User: What chemical problem does this site pose for a binder?

Advisor: The target, a bacterial zinc ribbon domain-containing protein, presents a long helical surface where aromatic and aliphatic side chains lie among many charged ones. A binder has to cover the oily patches while accommodating the charges beside them. The structures and outcomes discussed here all come from computation, and no affinity has been measured.

User: The starting design is a 65-residue minibinder with four helices.

Target: MGLFDKLKENFSEWLGKAKDEAVEKVADAAREKAEDAVDGAMDRAREKAEERREEKEKAEAEEQKAREESRVCEKCGRKAEPSEKFCPDCGGKIVERRRVCVKCGHAAKEGEKFCSQCGGEIVEKTV

Starting binder: SMAELFNSLSLENKAFVMMVIEKAMERGMDAETAEELGDDLEEVAEKMPEYREAVRFFRKLLREQ

Backbone model:
Amino acid sequence: MGLFDKLKENFSEWLGKAKDEAVEKVADAAREKAEDAVDGAMDRAREKAEERREEKEKAEAEEQKAREESRVCEKCGRKAEPSEKFCPDCGGKIVERRRVCVKCGHAAKEGEKFCSQCGGEIVEKTV
Amino acid sequence: SMAELFNSLSLENKAFVMMVIEKAMERGMDAETAEELGDDLEEVAEKMPEYREAVRFFRKLLREQ
């Protein structure tokens, strides 16, 4: 159930009460006074939510790419194609090796010695 | 309760809350956008202090979902 569905359920009682004629006259005044500001706030909120969504999608794509790039031959280090189970060059087993923070699990970028999220040690882990 | 808190608002603030909720429903606003809206409404409350309590109520409503 979405956030707004819960609001509709909880708010239906208040909506019935808010149809009082006195409230409607005040509602017209509030709308005239603040509607543009509220519409602006809602437009900005939509833009920020879209930006956050795009950042999440980008982070997920980067994680997927890192997972694919972490597939390497344990003997020679050759990067593996998605369907390869053994290295065609040397016959070594394909494993996932990732540099991760021991404290929070953050995947380290190339060259990072300490986690940018929490400061923990970065180690290479065979997954 | 949230109902008691809403009933304690001035008529002007009740009207503001109602307008915000009606507009959010008309727009089909999702939870992510509603979360962001709380911060942007604080700016409205700075310009229009008479609606400060309404904005506080709206933010509390979102937390209590």
């Amino acid at each position: 159930m979405g956030l707004f569905d819960k609001l509709k359920e909880n708010f239906s009682e208040w909506l019935g009460k808010a149809k009082d004629e006195a409230v409607e006259k005040v509602a017209d005044a509030a709308r005239e006074k603040a509607e543009d500001a509220v519409d602006g706030a809602m437009d900005r909120a939509r833009e920020k939510a879209e930006e956050r969504r795009e950042e999440k999608e980008k982070a997920e794509a980067e994680e997927q790419k890192a997972r694919e790039e972490s597939r390497v031959c344990e003997k020679c280090g050759r990067k593996a194609e998605p369907s390869e189970k053994f290295c065609p060059d040397c016959g070594g087993k394909i494993v996932e090796r990732r540099r991760v923070c021991v404290k929070c699990g953050h995947a380290a970028k190339e060259g990072e010695k300490f986690c940018s999220q929490c400061g923990g040690e970065i180690v290479e882990k065979t997954v | 309760s949230m109902a008691e808190l809403f009933n304690s608002l001035s008529l002007e603030n009740k009207a503001f809350v109602m307008m915000v909720i009606e507009k959010a429903m008309e727009r089909g606003m999702d939870a992510e956008t509603a979360e962001e809206l709380g911060d942007d409404l604080e700016e409205v409350a700075e310009k229009m202090p008479e609606y400060r309590e309404a904005v506080r109520f709206f933010r509390k409503l979102l937390r209590e979902q």

What happens when the binder receives Lys14Met and Met18Arg in helix 2, with Asp40Gln in helix 3?

Advisor: The combination is predicted to be beneficial and becomes the current lead. Lys14 has no stable partner, whereas methionine reaches target Val23. Arg18 gives up methionine's contact with target Leu15, lies against Phe11 and forms salt bridges with Asp20 and Glu24. Gln40 trades aspartate's salt bridges to target Arg44 and Lys48 for a hydrogen bond to Arg44, while resting against Ala41 and Ala45. The credit cannot be divided among the three mutations.

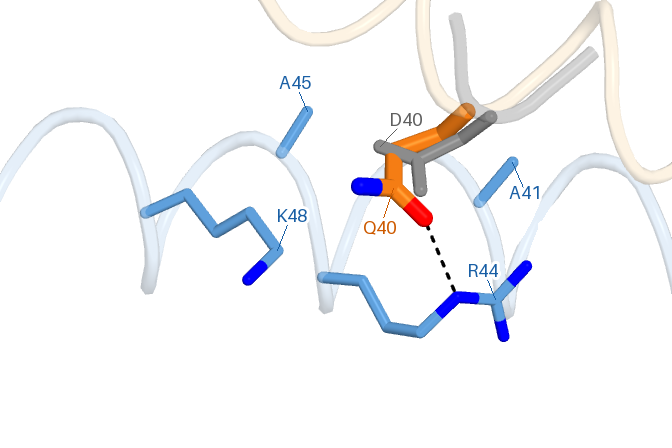
Asp40Gln near target Ala41, Arg44, Ala45 and Lys48, with the old side chain gray, the new one orange and target residues blue. Here and below, any dashes link polar atoms that lie close in one sampled model; some don't hold up in repeat predictions, and the text doesn't count them.

User: On that lead, what does Ala15Ile do in helix 2?

Advisor: Its predicted effect is negative. Alanine only grazes the target, and isoleucine makes fuller contact with target Val26 and Ala27. However, binder Met14 loses target Val23, and binder Asn7 loses a hydrogen bond to target Lys19. The branched side chain may be displacing its neighbors.

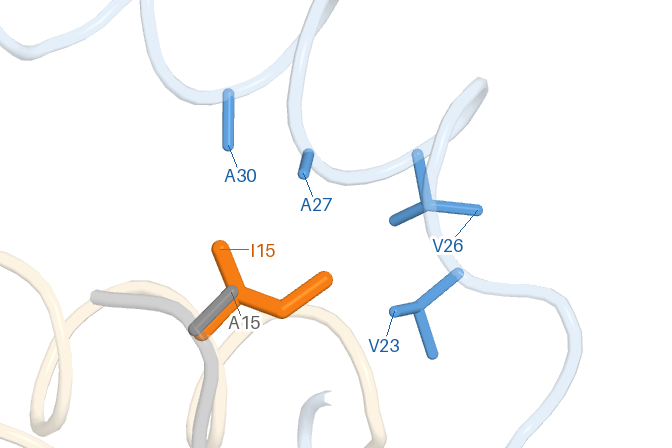
Ala15Ile beside target Val23, Val26, Ala27 and Ala30.

User: And Lys23Ala, farther along that helix?

Advisor: It is predicted to be harmless, but brings no gain, so the lead stays. Lysine's salt bridges to target Glu35 and Asp39 disappear, while alanine still touches Met42. Those ion pairs may be worth little because water competes for the charges.

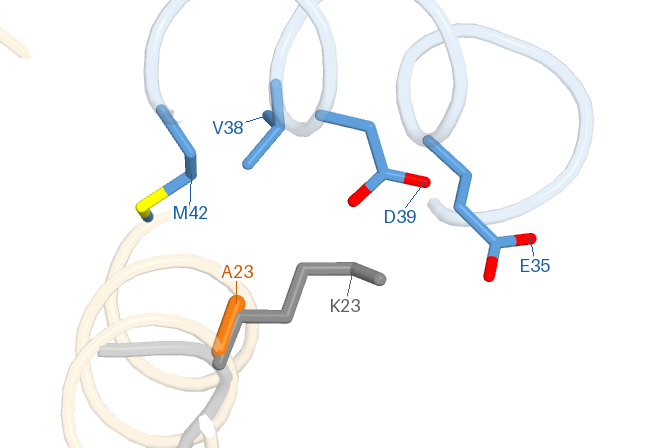
Lys23Ala with target Glu35, Val38, Asp39 and Met42.

User: How does Met48Phe fare, in the loop after helix 3?

Advisor: The prediction is neutral, and methionine stays. Both side chains touch target Ala34. The ring adds contact with target Lys33, but binder Glu12 loses its salt bridge to that lysine, so the changes may offset each other.

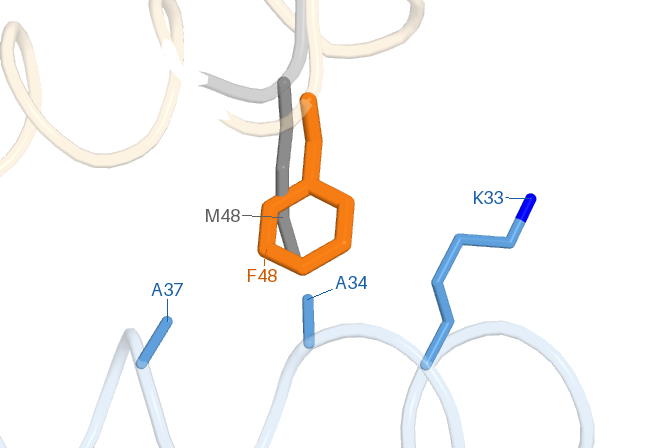
Met48Phe near target Lys33, Ala34 and Ala37.

User: What about Phe6His in helix 1, with Met19Pro and Glu22Arg in helix 2?

Advisor: This mutant is strongly disfavored by the calculation. It cannot be placed reliably on the target, so its contacts are unknown. In the lead, Phe6 meets target Phe11, Trp14 and Leu15, Met19 meets Arg31, Ala34 and Glu35, and Glu22 just brushes Lys8. Histidine is more polar than phenylalanine and proline disrupts helices, so either could be responsible, though no mutation is isolated.

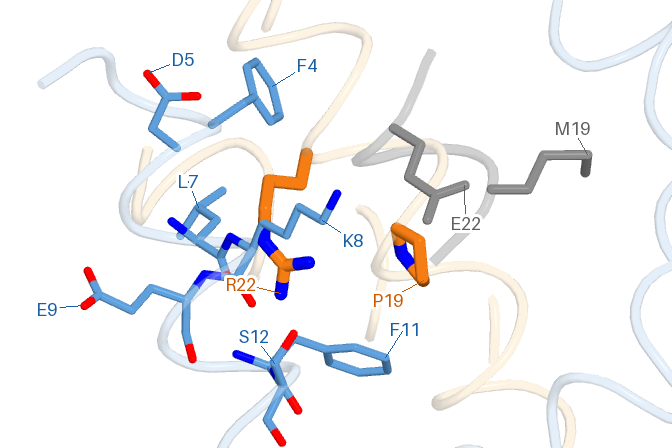
Met19Pro and Glu22Arg, overlaid on the lead's pose, with target residues including Phe4, Leu7, Lys8 and Phe11.

User: What follows from Met14Lys, Arg18Leu and Ala24Val, all in helix 2?

Advisor: Together they are predicted to be harmful. Lys14 still reaches target Val23, and Val24 touches target Phe4 as alanine does. Leu18 moves from target Phe11 to Ala18 and Lys19, and cannot form arginine's salt bridges. Binder Phe6 also loses target Phe11 and Leu15, suggesting a wider disturbance.

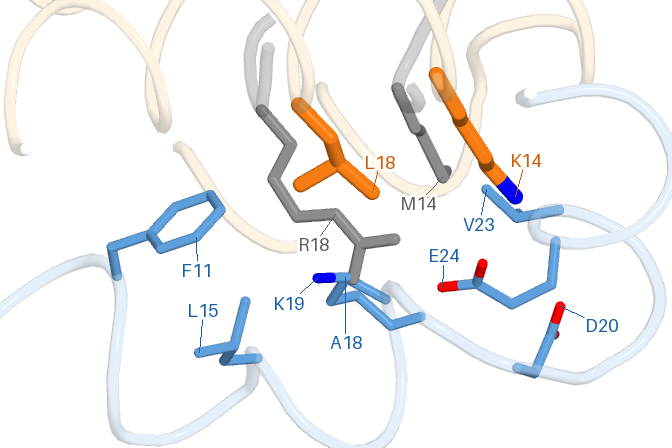
Arg18Leu and Met14Lys among target Phe11, Lys19, Asp20, Val23 and Glu24.

User: Does Glu32Asp, early in helix 3, matter?

Advisor: The calculation finds essentially no change, so glutamate stays. The shorter aspartate loses the salt bridge to target Arg53 and finds no lasting replacement. That pairing at the edge of the site appears dispensable.

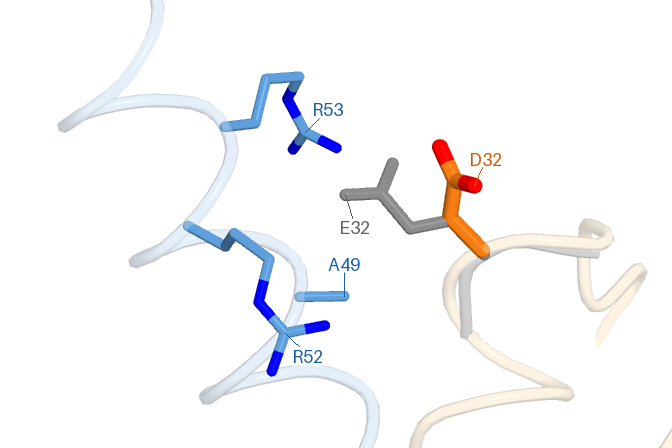
Glu32Asp near target Ala49, Arg52 and Arg53.

User: What about Glu4Arg in helix 1, together with Met14Lys and Arg18Ile?

Advisor: The predicted effect is negative. Position 4 has no steady partner with either charge. Lys14 loses target Val23 and only skims Ala22, while Ile18 touches target Lys19 in place of Phe11, Asp20 and Glu24. Losing Met14 and Arg18 is a plausible cause, though their shares are unknown.

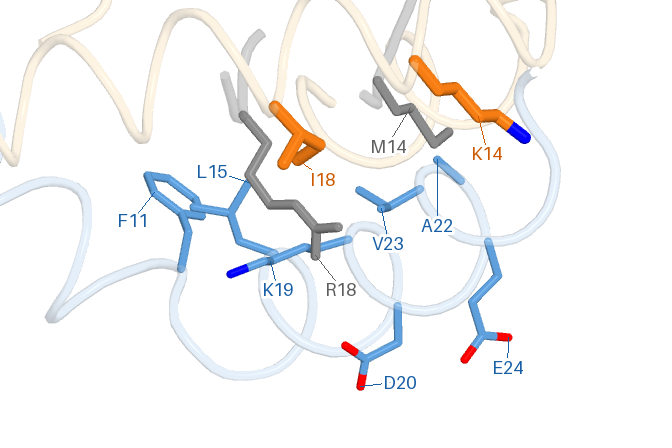
Arg18Ile and Met14Lys with target Phe11, Lys19, Asp20, Ala22, Val23 and Glu24.

User: How do Phe16Asn, Glu36Ile and Glu50Lys, spread over helices 2, 3 and 4, fare together?

Advisor: They are predicted to be highly deleterious. No trustworthy binding arrangement emerges, so only the old contacts offer clues. Phe16 covers target Ala34 and Val38, Glu36 pairs with target Arg52, and Glu50 pairs with target Lys33. The mutant removes a hydrophobic ring and both complementary charges, and any of these losses could contribute.

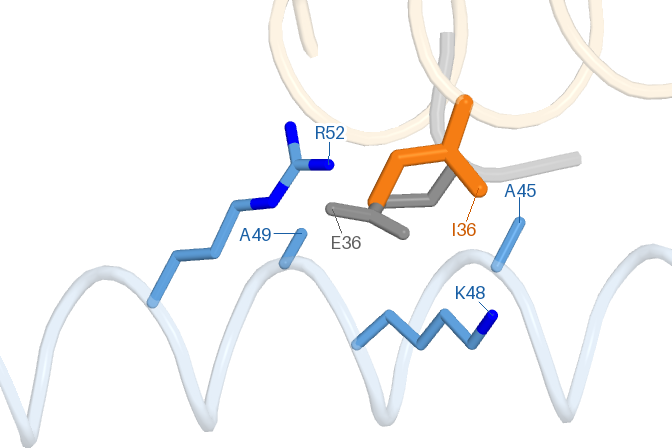
Glu36Ile beside target Ala45, Lys48, Ala49 and Arg52.

User: And Leu11Ile and Arg18Leu in helix 2, with Leu37Met in helix 3?

Advisor: The calculation disfavors this set. Ile11 shifts from target Ala22 to Val23 and Val26, and Met37 adds target Ala45 to leucine's Ala41 and Met42. Leu18 touches target Phe11 and Trp14 but leaves the acidic pair unmatched. Met14 is retained this time, which strengthens the suspicion that Arg18 matters, without isolating it.

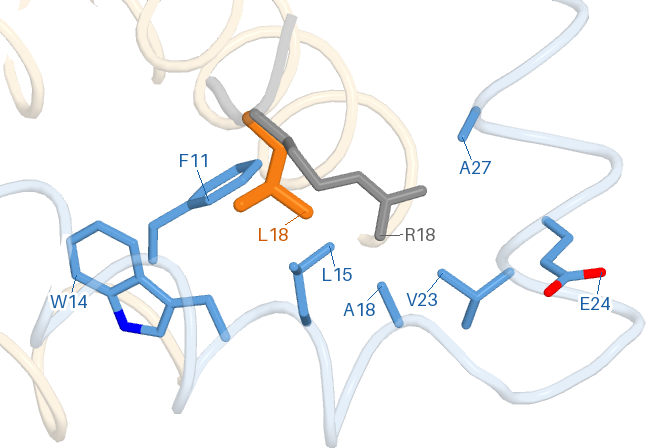
Arg18Leu near target Phe11, Trp14, Val23 and Glu24.

User: What does Phe58Tyr do in helix 4?

Advisor: It is predicted to be neutral and is not carried forward. Either ring rests against target Phe4, and the added hydroxyl gains no hydrogen bond to the target.

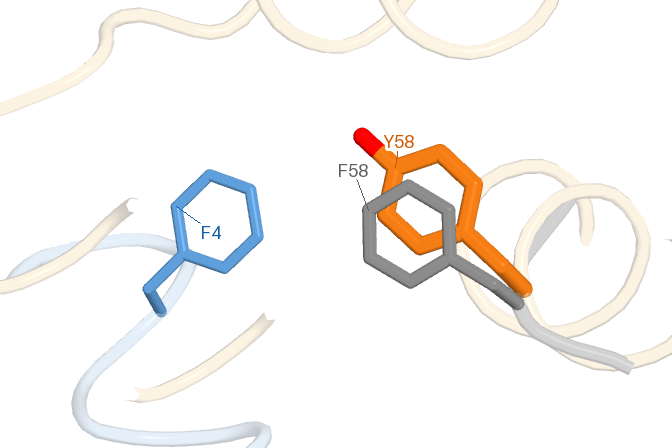
Phe58Tyr next to target Phe4.

User: What about Asp30Glu, in the loop between helices 2 and 3?

Advisor: This mutation is predicted to be helpful, and the mutant becomes the current lead. Aspartate forms a salt bridge with target Arg53, whereas glutamate holds no steady target contact, so the local contacts do not explain the gain. Elsewhere, binder Met14 gains target Phe11 and Leu15, and binder Arg18 gains target Val23, although some other contacts lapse. The loop change may let helix 2 settle differently.

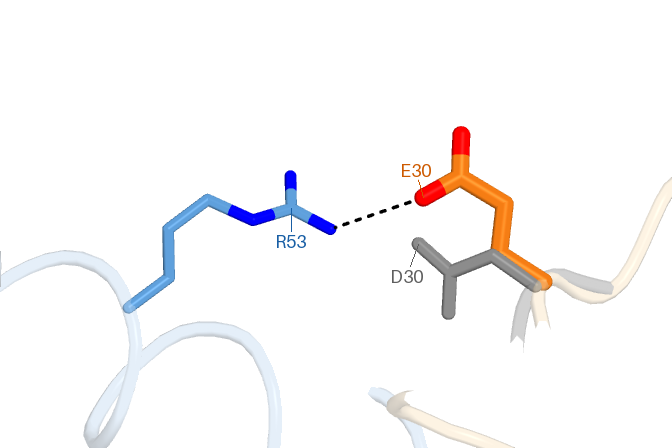
Asp30Glu near target Arg53.

User: On this lead, what comes of Arg18Thr, with Tyr51Lys and Phe58Tyr in helix 4?

Advisor: The predicted effect is strongly negative. Thr18 loses the salt bridges to target Asp20 and Glu24 and scarcely reaches Phe11. Lys51 gives up tyrosine's contact with target Ala34, and Tyr58 only grazes target Phe4. Since Phe58Tyr alone is neutral on the earlier lead, the other two mutations are the likelier causes.

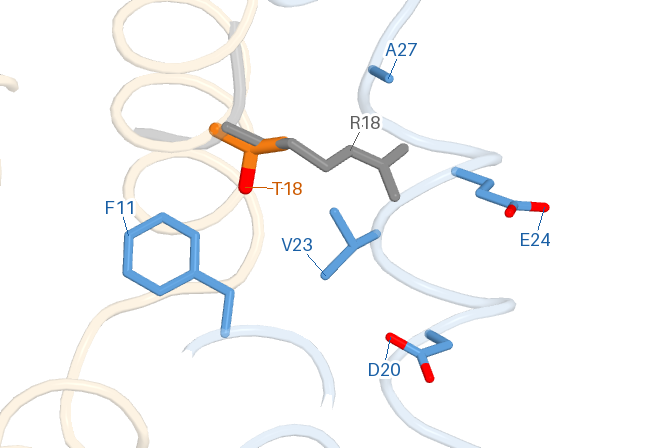
Arg18Thr with target Phe11, Asp20, Val23 and Glu24.

User: What about Phe6Leu, combined with Ile21Ser and Met25Arg in helix 2?

Advisor: This mutant is predicted to be deleterious. Leu6 keeps target Trp14 and Leu15 and adds Phe11. The small, polar Ser21 largely abandons isoleucine's contacts with target Leu7, Lys8 and Phe11. Arg25 loses methionine's contacts with target Phe4 and Asp5 and brings positive charge close to Lys8. Poorer hydrophobic coverage and repulsion may both contribute.

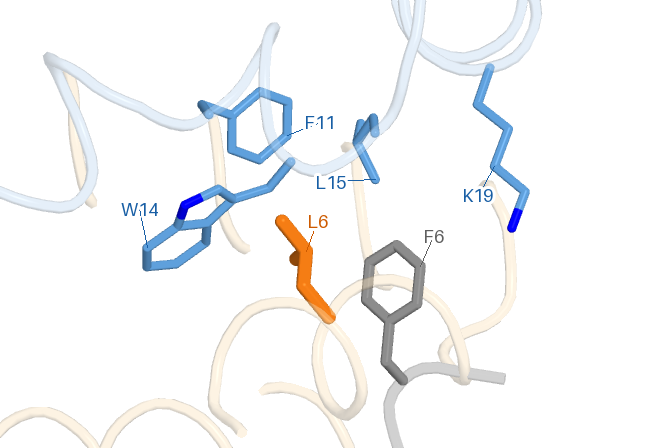
Phe6Leu among target Phe11, Trp14, Leu15 and Lys19.

User: And Phe6Tyr by itself?

Advisor: It is disfavored by the calculation. Tyrosine also keeps target Trp14 and Leu15 and adds Phe11, but binder Met14 and Arg18 both lose Phe11. The fit in this cluster may be specific to phenylalanine, with a change of shape or polarity unsettling its neighbors.

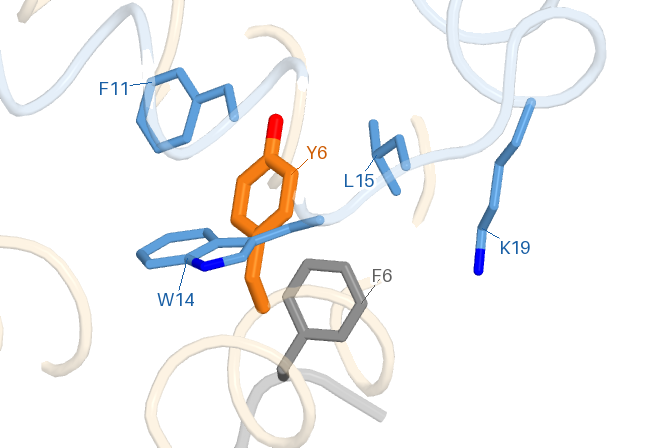
Phe6Tyr beside target Phe11, Trp14, Leu15 and Lys19.

User: What does Glu36Lys do in helix 3?

Advisor: The charge reversal is predicted to be harmful. Lysine still lies along target Ala45 and Lys48 and adds Ala49, but the salt bridge to Arg52 becomes a close approach of like charges. This suggests that the position needs an acid, which also fits the earlier mutant containing Glu36Ile.

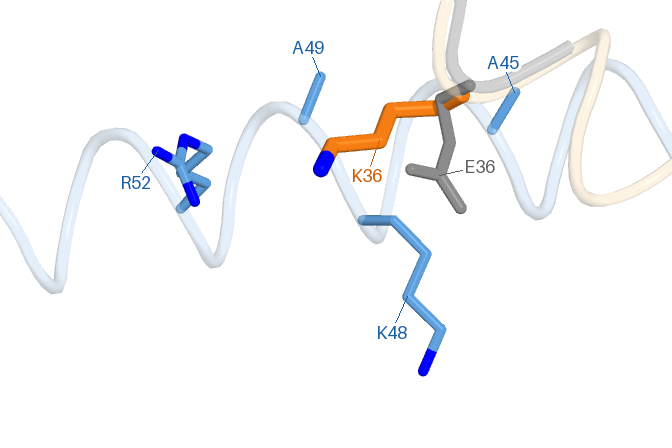
Glu36Lys facing target Ala45, Lys48, Ala49 and Arg52.

User: How about Ala3Ile in helix 1?

Advisor: Its predicted effect is negative. Isoleucine rests against target Trp14, which alanine only brushes, yet binder Met14 loses target Phe11 and Leu15, and binder Arg18 loses target Val23. As at position 15, added bulk may gain local contact at the expense of the surrounding fit.

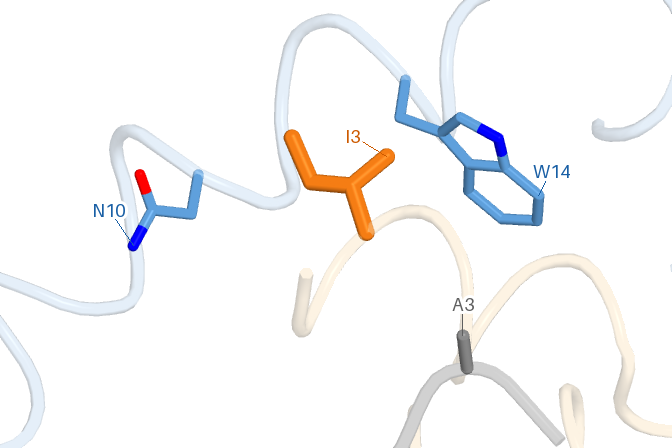
Ala3Ile near target Asn10 and Trp14, with the old binder overlaid on the new pose.

User: And Val44Leu in helix 3?

Advisor: It is predicted to be harmless, with no advantage, so valine stays. Leucine keeps target Ala37 and adds Val38, while binder Leu41 loses target Ala41, apparently an even exchange.

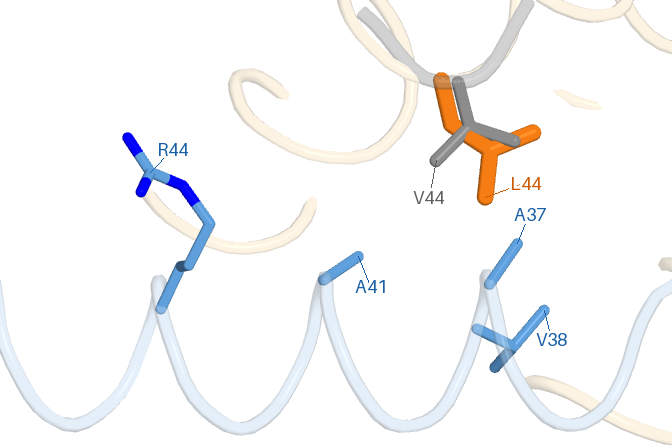
Val44Leu with target Ala37, Val38, Ala41 and Arg44.

User: Which design comes out best overall?

Advisor: The one carrying Lys14Met, Met18Arg, Asp30Glu and Asp40Gln. The calculation favors it by a large margin over the start and models its interface with confidence.

Final binder: SMAELFNSLSLENMAFVRMVIEKAMERGMEAETAEELGDQLEEVAEKMPEYREAVRFFRKLLREQ

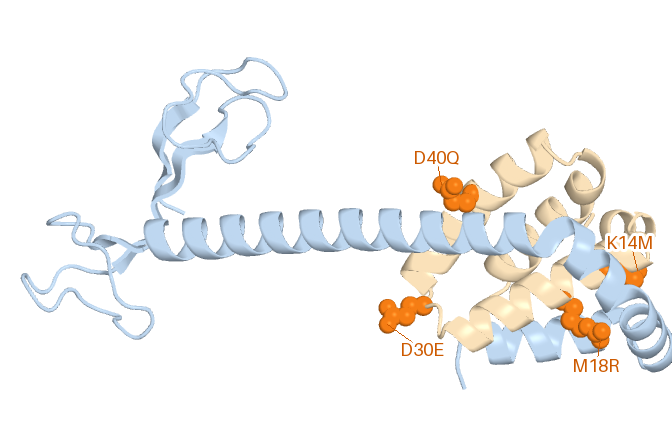
The final complex, with the target pale blue, the binder pale orange and side chains that differ from the start shown as orange spheres.

User: So what does this target want from a binder?

Advisor: The predictions favor hydrophobic coverage along its helical surface. Binder Phe6, Met14, Ile21 and Met25 cover the patch formed by target Phe4, Leu7, Phe11, Trp14 and Leu15, helped by Phe57 and Phe58. Binder Phe16, Met19, Leu37 and Tyr51 cover the stretch from target Ala34 to Met42. Of these, Phe6 has direct support from a single mutation, while most rest on modelled contacts or combined mutations.

They also favor particular charges: glutamate at binder position 36 opposite target Arg52, and probably arginine at 18 opposite target Asp20 and Glu24. Glutamate is preferred to aspartate at 30 for unclear reasons, and Gln40 belongs to a favored combination. The salt bridges from binder Lys23 and Glu32 appear individually expendable, and positions 44, 48 and 58 tolerate the similar side chains tried.

The predictions argue against isoleucine in place of the binder's alanines at 3 and 15, tyrosine at 6 and positive charge at 36. Less directly, they argue against proline within helix 2 and polar replacements for its hydrophobic contact residues.